Mutations in a minibinder against a response regulator

The target was a response regulator transcription factor from Oxalobacteraceae.

Target sequence: MKKIRVLITDDHELFRRALRYLLEADPAIDVIGEASSGQEACDMAKERLAQVVCVDWRMAKMDGIETIQRLITVMPQIKIIALSAGFEHGTEAKMLAAGADIYINKEDVSGKLLPAIHAFFPRRKLVDGVAPHSGVADI

Starting binder sequence: MTEEGMKKFIEVLKDEVENSKREAKKYKEENGGKFPNGMTEEEFSEMLMSPPIIAIKITEKYLELIKKQ

Computed backbone of the complex, before any changes:
């Protein structure tokens, strides 16, 4: 089964490491890299063919808005999950307007991140129009 | 990573939360009680502490998942 290729972009090393552990608990996900800057995220996404990028609002040298816009320019089909902390007001609307496909408050990541990634890539049998639950229902 | 390794990582994150508290206090003292971008002390402290606090919650969730398997 082909894994979903996910790139993590956040300038906080310990947070990135925690996020990687969560993502790697899901066997359908391959964390292909970690970026600490928007430029590194764009380079890595292109080089490693990222399908999903988690983009943090606050970046030391390039803000999350610019990172989203550059990612879309380099890889127009990439799925972007925008992340920000709950105390950063007004970030959801700005990141979505920049082109993020979905926004998740970092405080909700443990419950919402994995389902959001899977929602971008429904099962192949669903895409082909074959009854996707026949195997489940047929015990 | 092992359950013991994850617990040690949680300890590292807790130390980083405490370090963030000390950084916020030090910043206040060194900058005459002023904070970047017109932030309050509470906003600045939360900005520094939030990443490791959230990372603790994420790591605890991961630890729950690996314990079930």
């Amino acid at each position: 089964m082909k894994k979903i290729r996910v790139l993590i972009t956040d300038d906080h090393e310990l947070f990135r490491r925690a996020l990687r552990y969560l993502l790697e608990a899901d066997p359908a996900i391959d964390v292909i890299g970690e970026a600490s800057s928007g430029q590194e995220a764009c380079d890595m996404a292109k080089e490693r063919l990222a399908q999903v990028v988690c983009v943090d609002w606050r970046m030391a040298k390039m803000d999350g808005i610019e990172t989203i816009q550059r990612l879309i320019t380099v890889m127009p089909q990439i799925k972007i999950i925008a992340l920000s902390a709950g105390f950063e007001h007004g970030t959801e609307a700005k990141m979505l307007a920049a082109g993020a496909d979905i926004y998740i408050n970092k405080e909700d990541v443990s419950g919402k991140l994995l389902p959001a990634i899977h929602a971008f890539f429904p099962r192949r049998k669903l895409v082909d129009g074959v009854a996707p639950h026949s195997g489940v229902a047929d015990i | 990573m092992t359950e013991e390794g994850m617990k040690k990582f949680i300890e590292v994150l807790k130390d980083e939360v405490e370090n963030s508290k000390r950084e916020a206090k030090k910043y206040k003292e060194e900058n005459g009680g002023k904070f970047p971008n017109g932030m309050t002390e509470e906003e600045f402290s939360e900005m520094l502490m939030s990443p490791p606090i959230i990372a603790i919650k994420i790591t605890e969730k991961y630890l729950e998942l690996i314990k079930k398997q």

None of these binders was made or assayed; all structures and binding effects were computed predictions.

1. Valine in place of binder Thr59 was predicted to be favorable for binding. Threonine, on the binder's second helix, had only grazed target Ala18, whereas valine packed against it. Exchanging a hydroxyl for a methyl group probably suited this nonpolar neighbor. The mutation was carried forward.

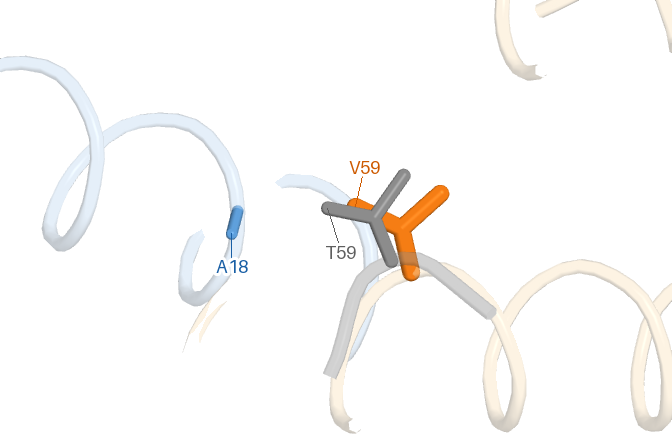
Valine (orange) in place of binder Thr59 (gray), with target Ala18 (blue). Throughout, dashed lines are the polar contacts of just the one model drawn; some don't hold up in repeat predictions, and the text doesn't count them.

2. The next variant had phenylalanine in place of Leu13, aspartate in place of Glu16, lysine in place of Ile58 and glutamine in place of Lys61. Relative to the best design so far, predicted affinity was greatly lowered. No reliable complex emerged. Binder Leu13 and Glu16 had rested on target Leu14, and binder Lys61 on target Leu22 and Ser110. Binder Ile58 had occupied a hydrophobic patch formed by target Phe15, Ala18, Leu19, Leu22 and Val109, where burying a charge was plausibly costly, although that mutation was not isolated.

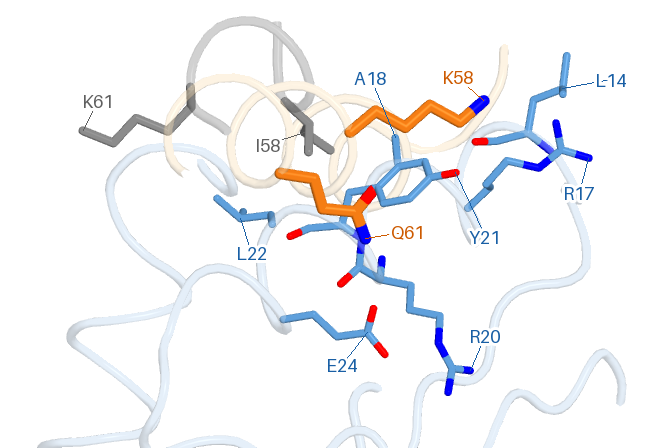
Binder Lys58 and Gln61 overlaid on the earlier pose, with target residues including Ala18, Tyr21 and Leu22.

3. Phenylalanine in place of Tyr62 was expected to leave the binder less able to bind. The ring kept target Leu22 and Ala25 but lost target Tyr21, as did binder Met6, while binder Ile58 lost target Leu19. In this sequence background, the hydroxyl may have helped to orient the ring.

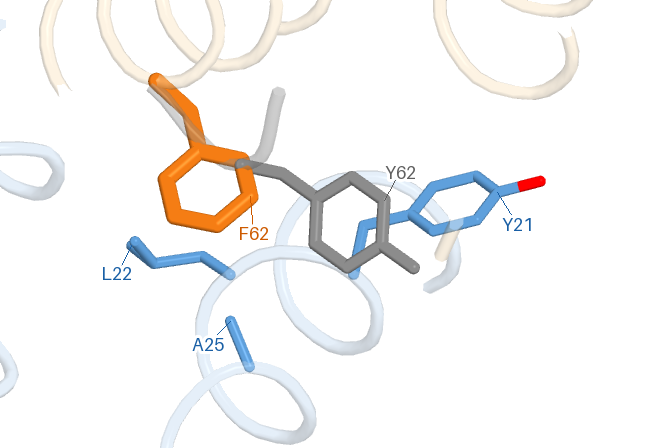
Phenylalanine in place of binder Tyr62, with target Tyr21, Leu22 and Ala25.

4. Leucine, alanine, arginine and asparagine in place of binder Pro51, Ile54, Lys57 and Tyr62, respectively, were computed to be strongly unfavorable for binding. Leucine extended proline's contact with target His12 to Phe15 and Lys106, and arginine stayed peripheral. Alanine kept target Phe15 but lost Lys106 and Glu107, while asparagine traded the ring's packing for a hydrogen bond to the backbone of target Tyr21. The lost nonpolar bulk may have outweighed the gains.

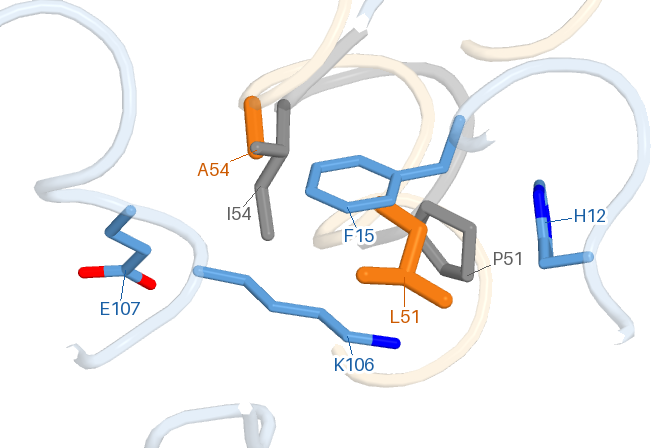
Binder mutations to Ala54 and Leu51, with target His12, Phe15, Lys106 and Glu107.

5. Another variant carried isoleucine, alanine, arginine and phenylalanine in place of binder Phe9, Glu43, Pro51 and Tyr62. Its modelled affinity fell sharply, and the binder could not be placed with confidence. Binder Phe9 had lain across target Arg17, Ala18 and Tyr21, whereas binder Glu43 had lacked a stable partner. Removing the Phe9 ring or putting a charge beside target His12 could have compounded the loss already seen at position 62.

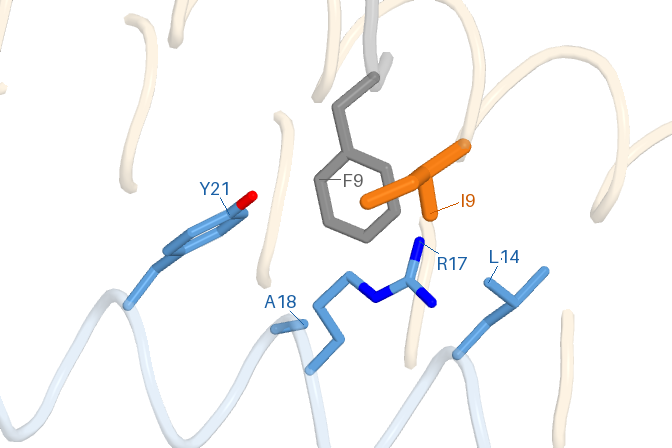
Isoleucine in place of binder Phe9, with target Leu14, Arg17, Ala18 and Tyr21.

6. Serine, isoleucine, serine and methionine in place of Glu43, Glu46, Ala55 and Ile66 were predicted to leave the binder less able to bind. Position 43 remained out of contact. Replacing binder Glu46 removed a like charge near target Glu107 but sacrificed packing against target Phe87, while methionine settled against target Ala25. Binder Ser55 brought a hydroxyl near nonpolar target Leu14, Phe15 and Ala18. Either this mismatch or the lost packing might have been responsible.

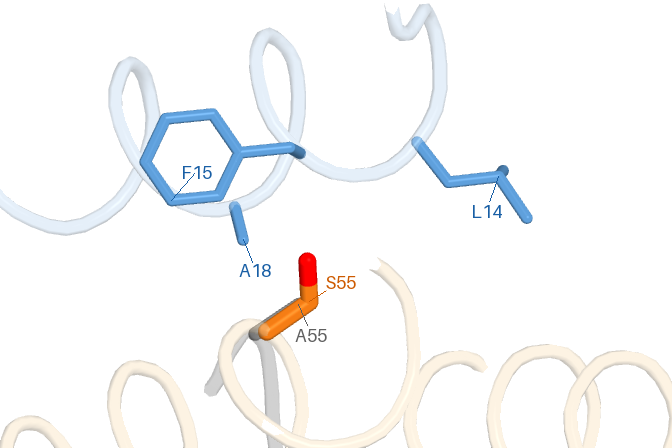
Serine in place of binder Ala55, with target Leu14, Phe15 and Ala18.

7. For threonine, tyrosine, phenylalanine and leucine in place of binder Phe9, Glu43, Pro51 and Ile58, the predicted effect on binding was highly unfavorable. Without a dependable pose, the new contacts were unknown. Small, polar threonine seemed unlikely to cover target Arg17, Ala18 and Tyr21 as phenylalanine had, but the mutations could not be judged separately.

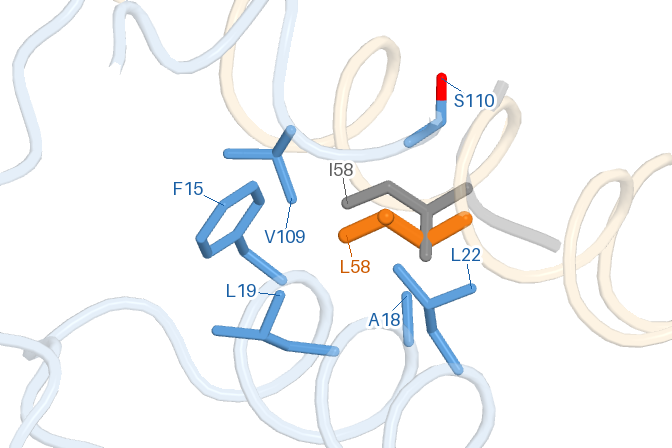
Leucine in place of binder Ile58, overlaid on the earlier pose, with target residues including Phe15, Leu22 and Val109.

8. With tyrosine in place of binder Leu13, computed affinity dropped far below that of the best design so far. Leucine had sat against target Leu14, and the variant had no convincing bound arrangement. This single mutation suggested that the site could not accommodate a larger ring with a polar tip.

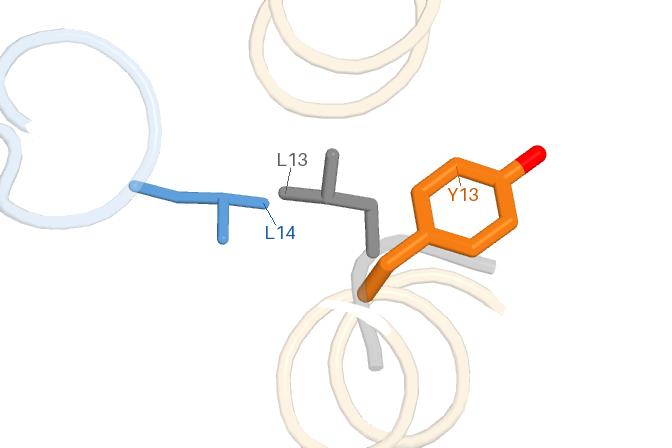
Tyrosine in place of binder Leu13, with target Leu14.

9. The variant with valine in place of Ala55 was expected to bind less well. Valine pressed against target Leu14 and Phe15, which alanine had only brushed. However, binder Phe9 lost target Ala18 and Tyr21, and binder Leu13 lost target Leu14. The branched side chain may have wedged the binder's first helix away.

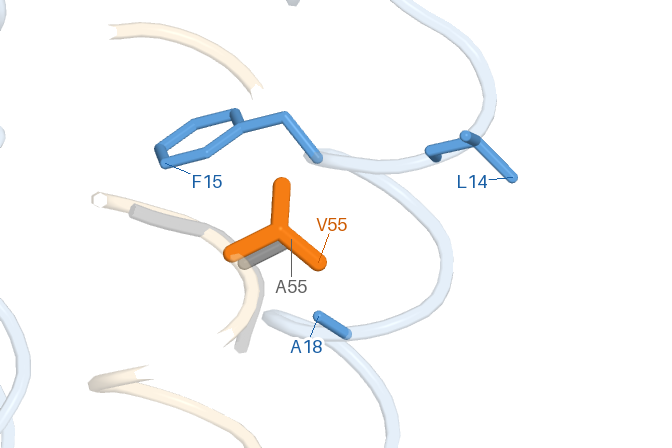
Valine in place of binder Ala55, with target Leu14, Phe15 and Ala18.

10. Alanine, glutamate and phenylalanine in place of binder Met6, Met47 and Tyr62 were together predicted to favor binding. Alanine and phenylalanine both contacted target Tyr21, which now hydrogen-bonded to the backbone of binder Gly5 and Ala6. Binder Met1 gained target Arg20 and Glu24, although glutamate gave up Met47's packing against target Arg58 and Phe87. A smaller residue 6 plausibly let the first helix approach more closely, but this was not tested alone. All three mutations were retained, including the phenylalanine that had been unfavorable by itself.

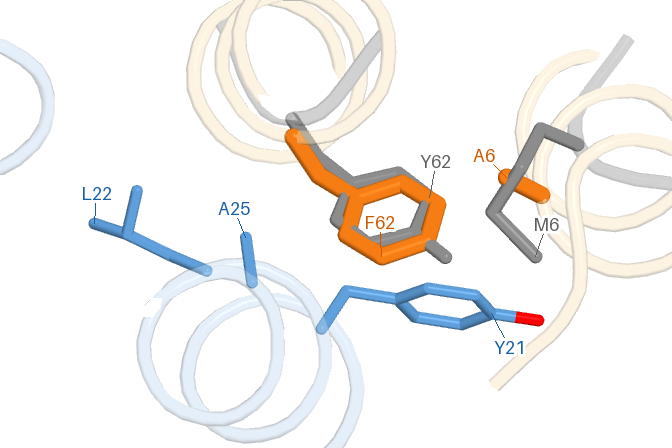
Binder mutations to Phe62 and Ala6, with target Tyr21, Leu22 and Ala25.

11. The next variant had lysine, arginine and glutamine in place of binder Met1, Ala6 and Leu13. Predicted affinity was greatly lowered, and no trustworthy pose was obtained. The former residues had together covered target Leu14, Arg20, Tyr21 and Glu24. Repulsion from target Arg20, crowding at target Tyr21 and polarity beside target Leu14 were all possible causes.

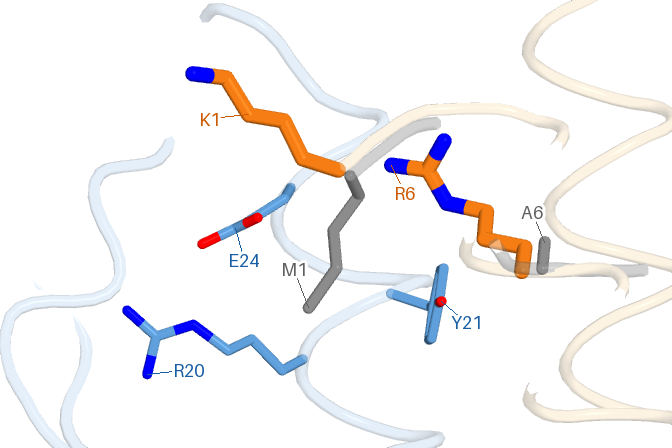
Binder Lys1 and Arg6 overlaid on the earlier pose, with target Arg20, Tyr21 and Glu24.

12. Aspartate in place of Asn37 was expected to leave the binder about as able to bind as before. Neither residue at this loop position made lasting contact with the target, which probably explained the tolerance. Binder Ile54 regained target Phe15, a contact lost in variant 10, but this variant was not adopted.

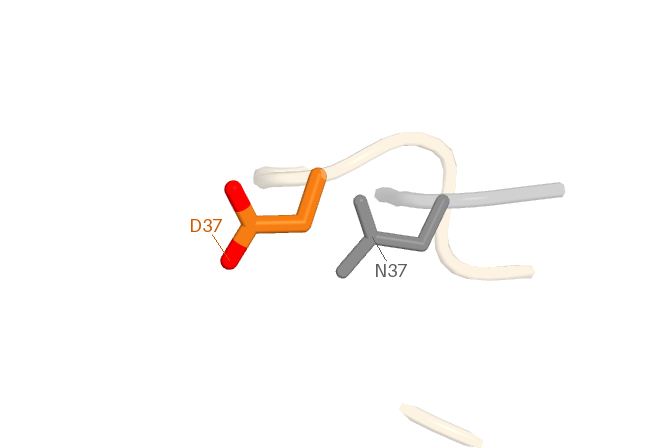
Aspartate in place of binder Asn37, with no target residue near enough to draw.

13. Lysine, serine, asparagine and methionine in place of binder Glu47, Ala55, Lys61 and Leu65 were computed to be unfavorable for binding. The new lysine reached target Phe87 but brought its positive charge close to target Arg58, and serine again faced nonpolar residues. Asparagine kept target Ser110 and lost Leu22, while methionine kept target Ala25 and added Leu114. Repulsion and poorer hydrophobic matching may have outweighed the additions.

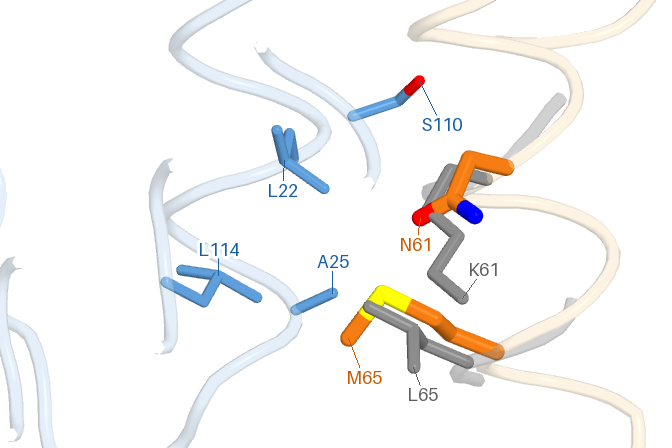
Binder mutations to Met65 and Asn61, with target Leu22, Ala25, Ser110 and Leu114.

14. Another variant combined glutamate, methionine, alanine and tyrosine in place of binder Asp15, Glu47, Ser50 and Phe62. Modelled affinity was essentially neither raised nor lowered. Position 15 stayed out of contact, positions 47 and 50 only skimmed target Phe87, and tyrosine met target Tyr21 and Ala25 as phenylalanine had. Either ring seemed acceptable in this background, and the best design so far was unchanged.

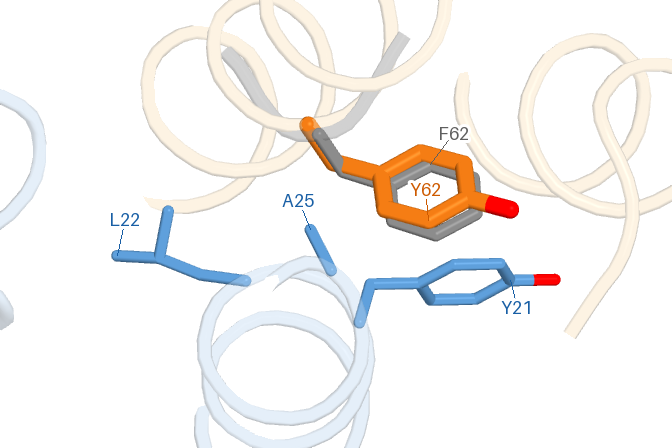
Tyrosine in place of binder Phe62, with target Tyr21, Leu22 and Ala25.

15. The variant with tyrosine in place of Phe44 was predicted to bind about equally well. Neither ring engaged the target consistently, so the hydroxyl presumably had little to offer. Binder Ile54 again recovered target Phe15 without evident benefit, and the mutation was not kept.

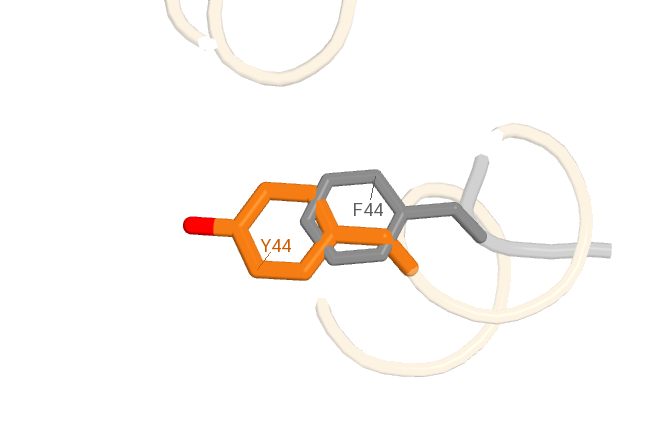
Tyrosine in place of binder Phe44, with no target residue within drawing range.

16. Aspartate, arginine, leucine and leucine in place of binder Asn37, Ser50, Pro51 and Ile58 had a favorable predicted effect on binding. Where serine had lacked a partner, arginine formed a salt bridge with target Glu107 and leaned on target Ala85. Binder Leu51 covered target His12, Phe15 and Ala85, whereas proline had only grazed the histidine. Binder Leu58 kept the hydrophobic patch and added target Ser110. Aspartate, neutral alone, stayed out of contact, so charge pairing and fuller packing probably supplied the gain. All four mutations were carried forward.

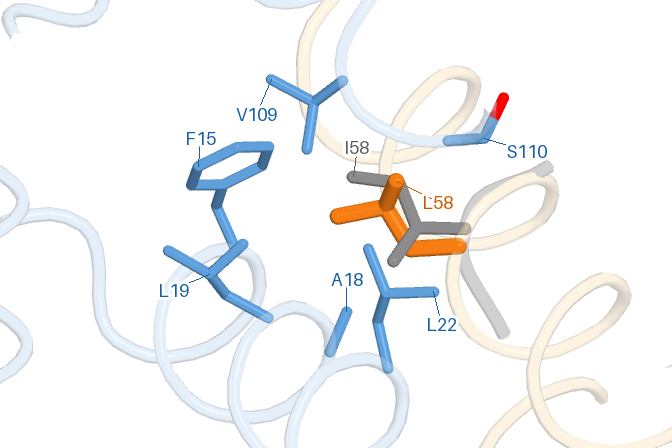
Leucine in place of binder Ile58, with target Phe15, Ala18, Leu19, Leu22, Val109 and Ser110.

17. With leucine, glutamine and tyrosine in place of binder Ala6, Leu58 and Phe62, computed affinity was much lower than for the best design so far. Glutamine hydrogen-bonded to target Ser110 and the backbone of target Glu107 but abandoned target Phe15, Ala18, Leu19 and Leu22. Target Tyr21 lost its hydrogen bonds to the binder backbone and its contact with binder residue 62. The new polar bonds apparently could not compensate.

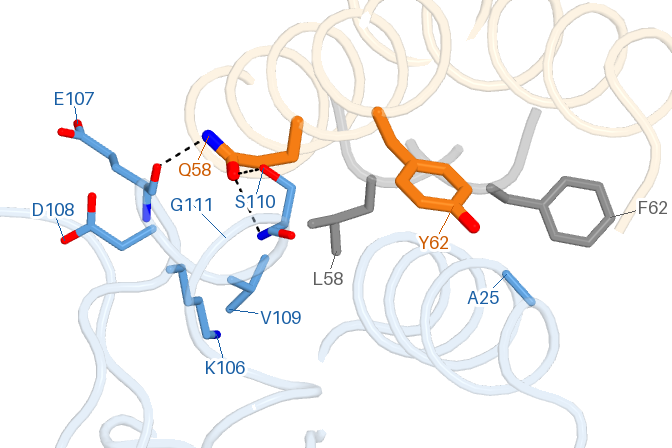
Binder mutations to Gln58 and Tyr62, with target residues including Ala25, Glu107, Val109 and Ser110.

18. Tyrosine, threonine and tryptophan in place of Ala6, Lys57 and Leu65 were expected to leave the binder far less able to bind. Threonine lost a marginal contact with target Ser110, and tryptophan scarcely reached target Ala25, where leucine had packed. Tyrosine still touched target Tyr21, but the backbone hydrogen bonds vanished and binder Met1 left target Arg20 and Glu24. The same losses had accompanied leucine at position 6, suggesting that bulk there held the first helix away.

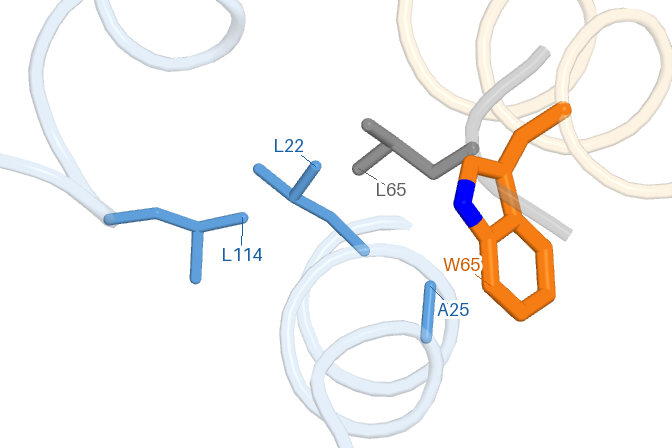
Tryptophan in place of binder Leu65, with target Leu22, Ala25 and Leu114.

19. Leucine, lysine, serine and phenylalanine in place of binder Phe9, Arg50, Leu51 and Ile54 were predicted to be unfavorable for binding. Binder Leu9 lost target Leu14, and lysine, despite its charge, did not preserve the salt bridge to target Glu107. Serine only brushed target His12, Phe15 and Lys106, while binder Phe54 lost target Phe15. The cost may have been shared among these changes.

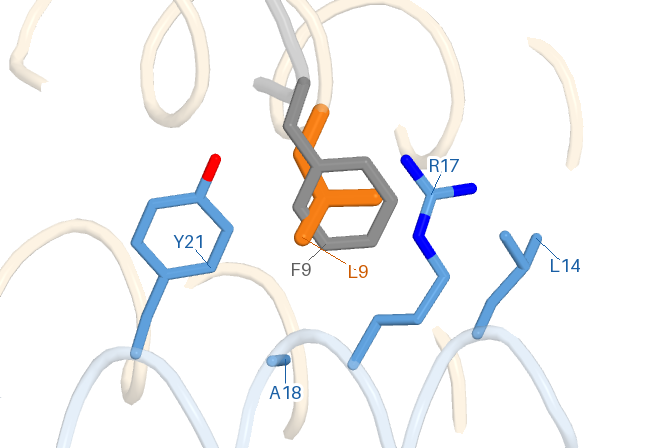
Leucine in place of binder Phe9, with target Leu14, Arg17, Ala18 and Tyr21.

The best design overall was variant 16, which carried Ala6, Asp37, Glu47, Arg50, Leu51, Leu58, Val59 and Phe62. It was predicted to bind far better than the starting design, with a confidently modelled interface.

Final binder sequence: MTEEGAKKFIEVLKDEVENSKREAKKYKEENGGKFPDGMTEEEFSEELMRLPIIAIKLVEKFLELIKKQ

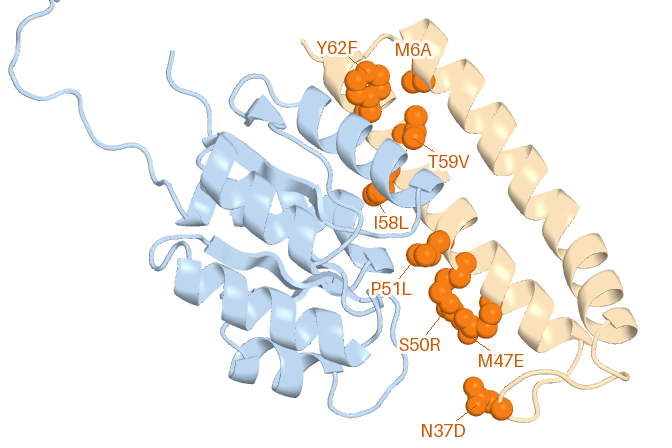
The final complex, with the target pale blue, the binder pale orange and side chains differing from the start as orange spheres.

The predictions favored a binder that covered the target's hydrophobic face with aliphatic side chains: leucine or isoleucine at 58 in the patch around target Phe15 and Leu22, valine at 59 against target Ala18, leucine at 13 against target Leu14, and isoleucine at 54 beside target Phe15 and Lys106. Aromatic rings at binder positions 9 and 62 flanked target Tyr21, and alanine at 6 appeared to let that tyrosine reach the binder backbone. Arginine at 50, paired with target Glu107, and leucine at 51, against target His12 and Phe15, were favored as part of a group.

Single mutations argued against tyrosine at binder position 13 and valine at 55, where alanine seemed to fit best. Combined mutations argued, less certainly, against bulk at 6, polar or charged residues at 58, loss of the rings at 9 and 62, and positive charge near target Arg58.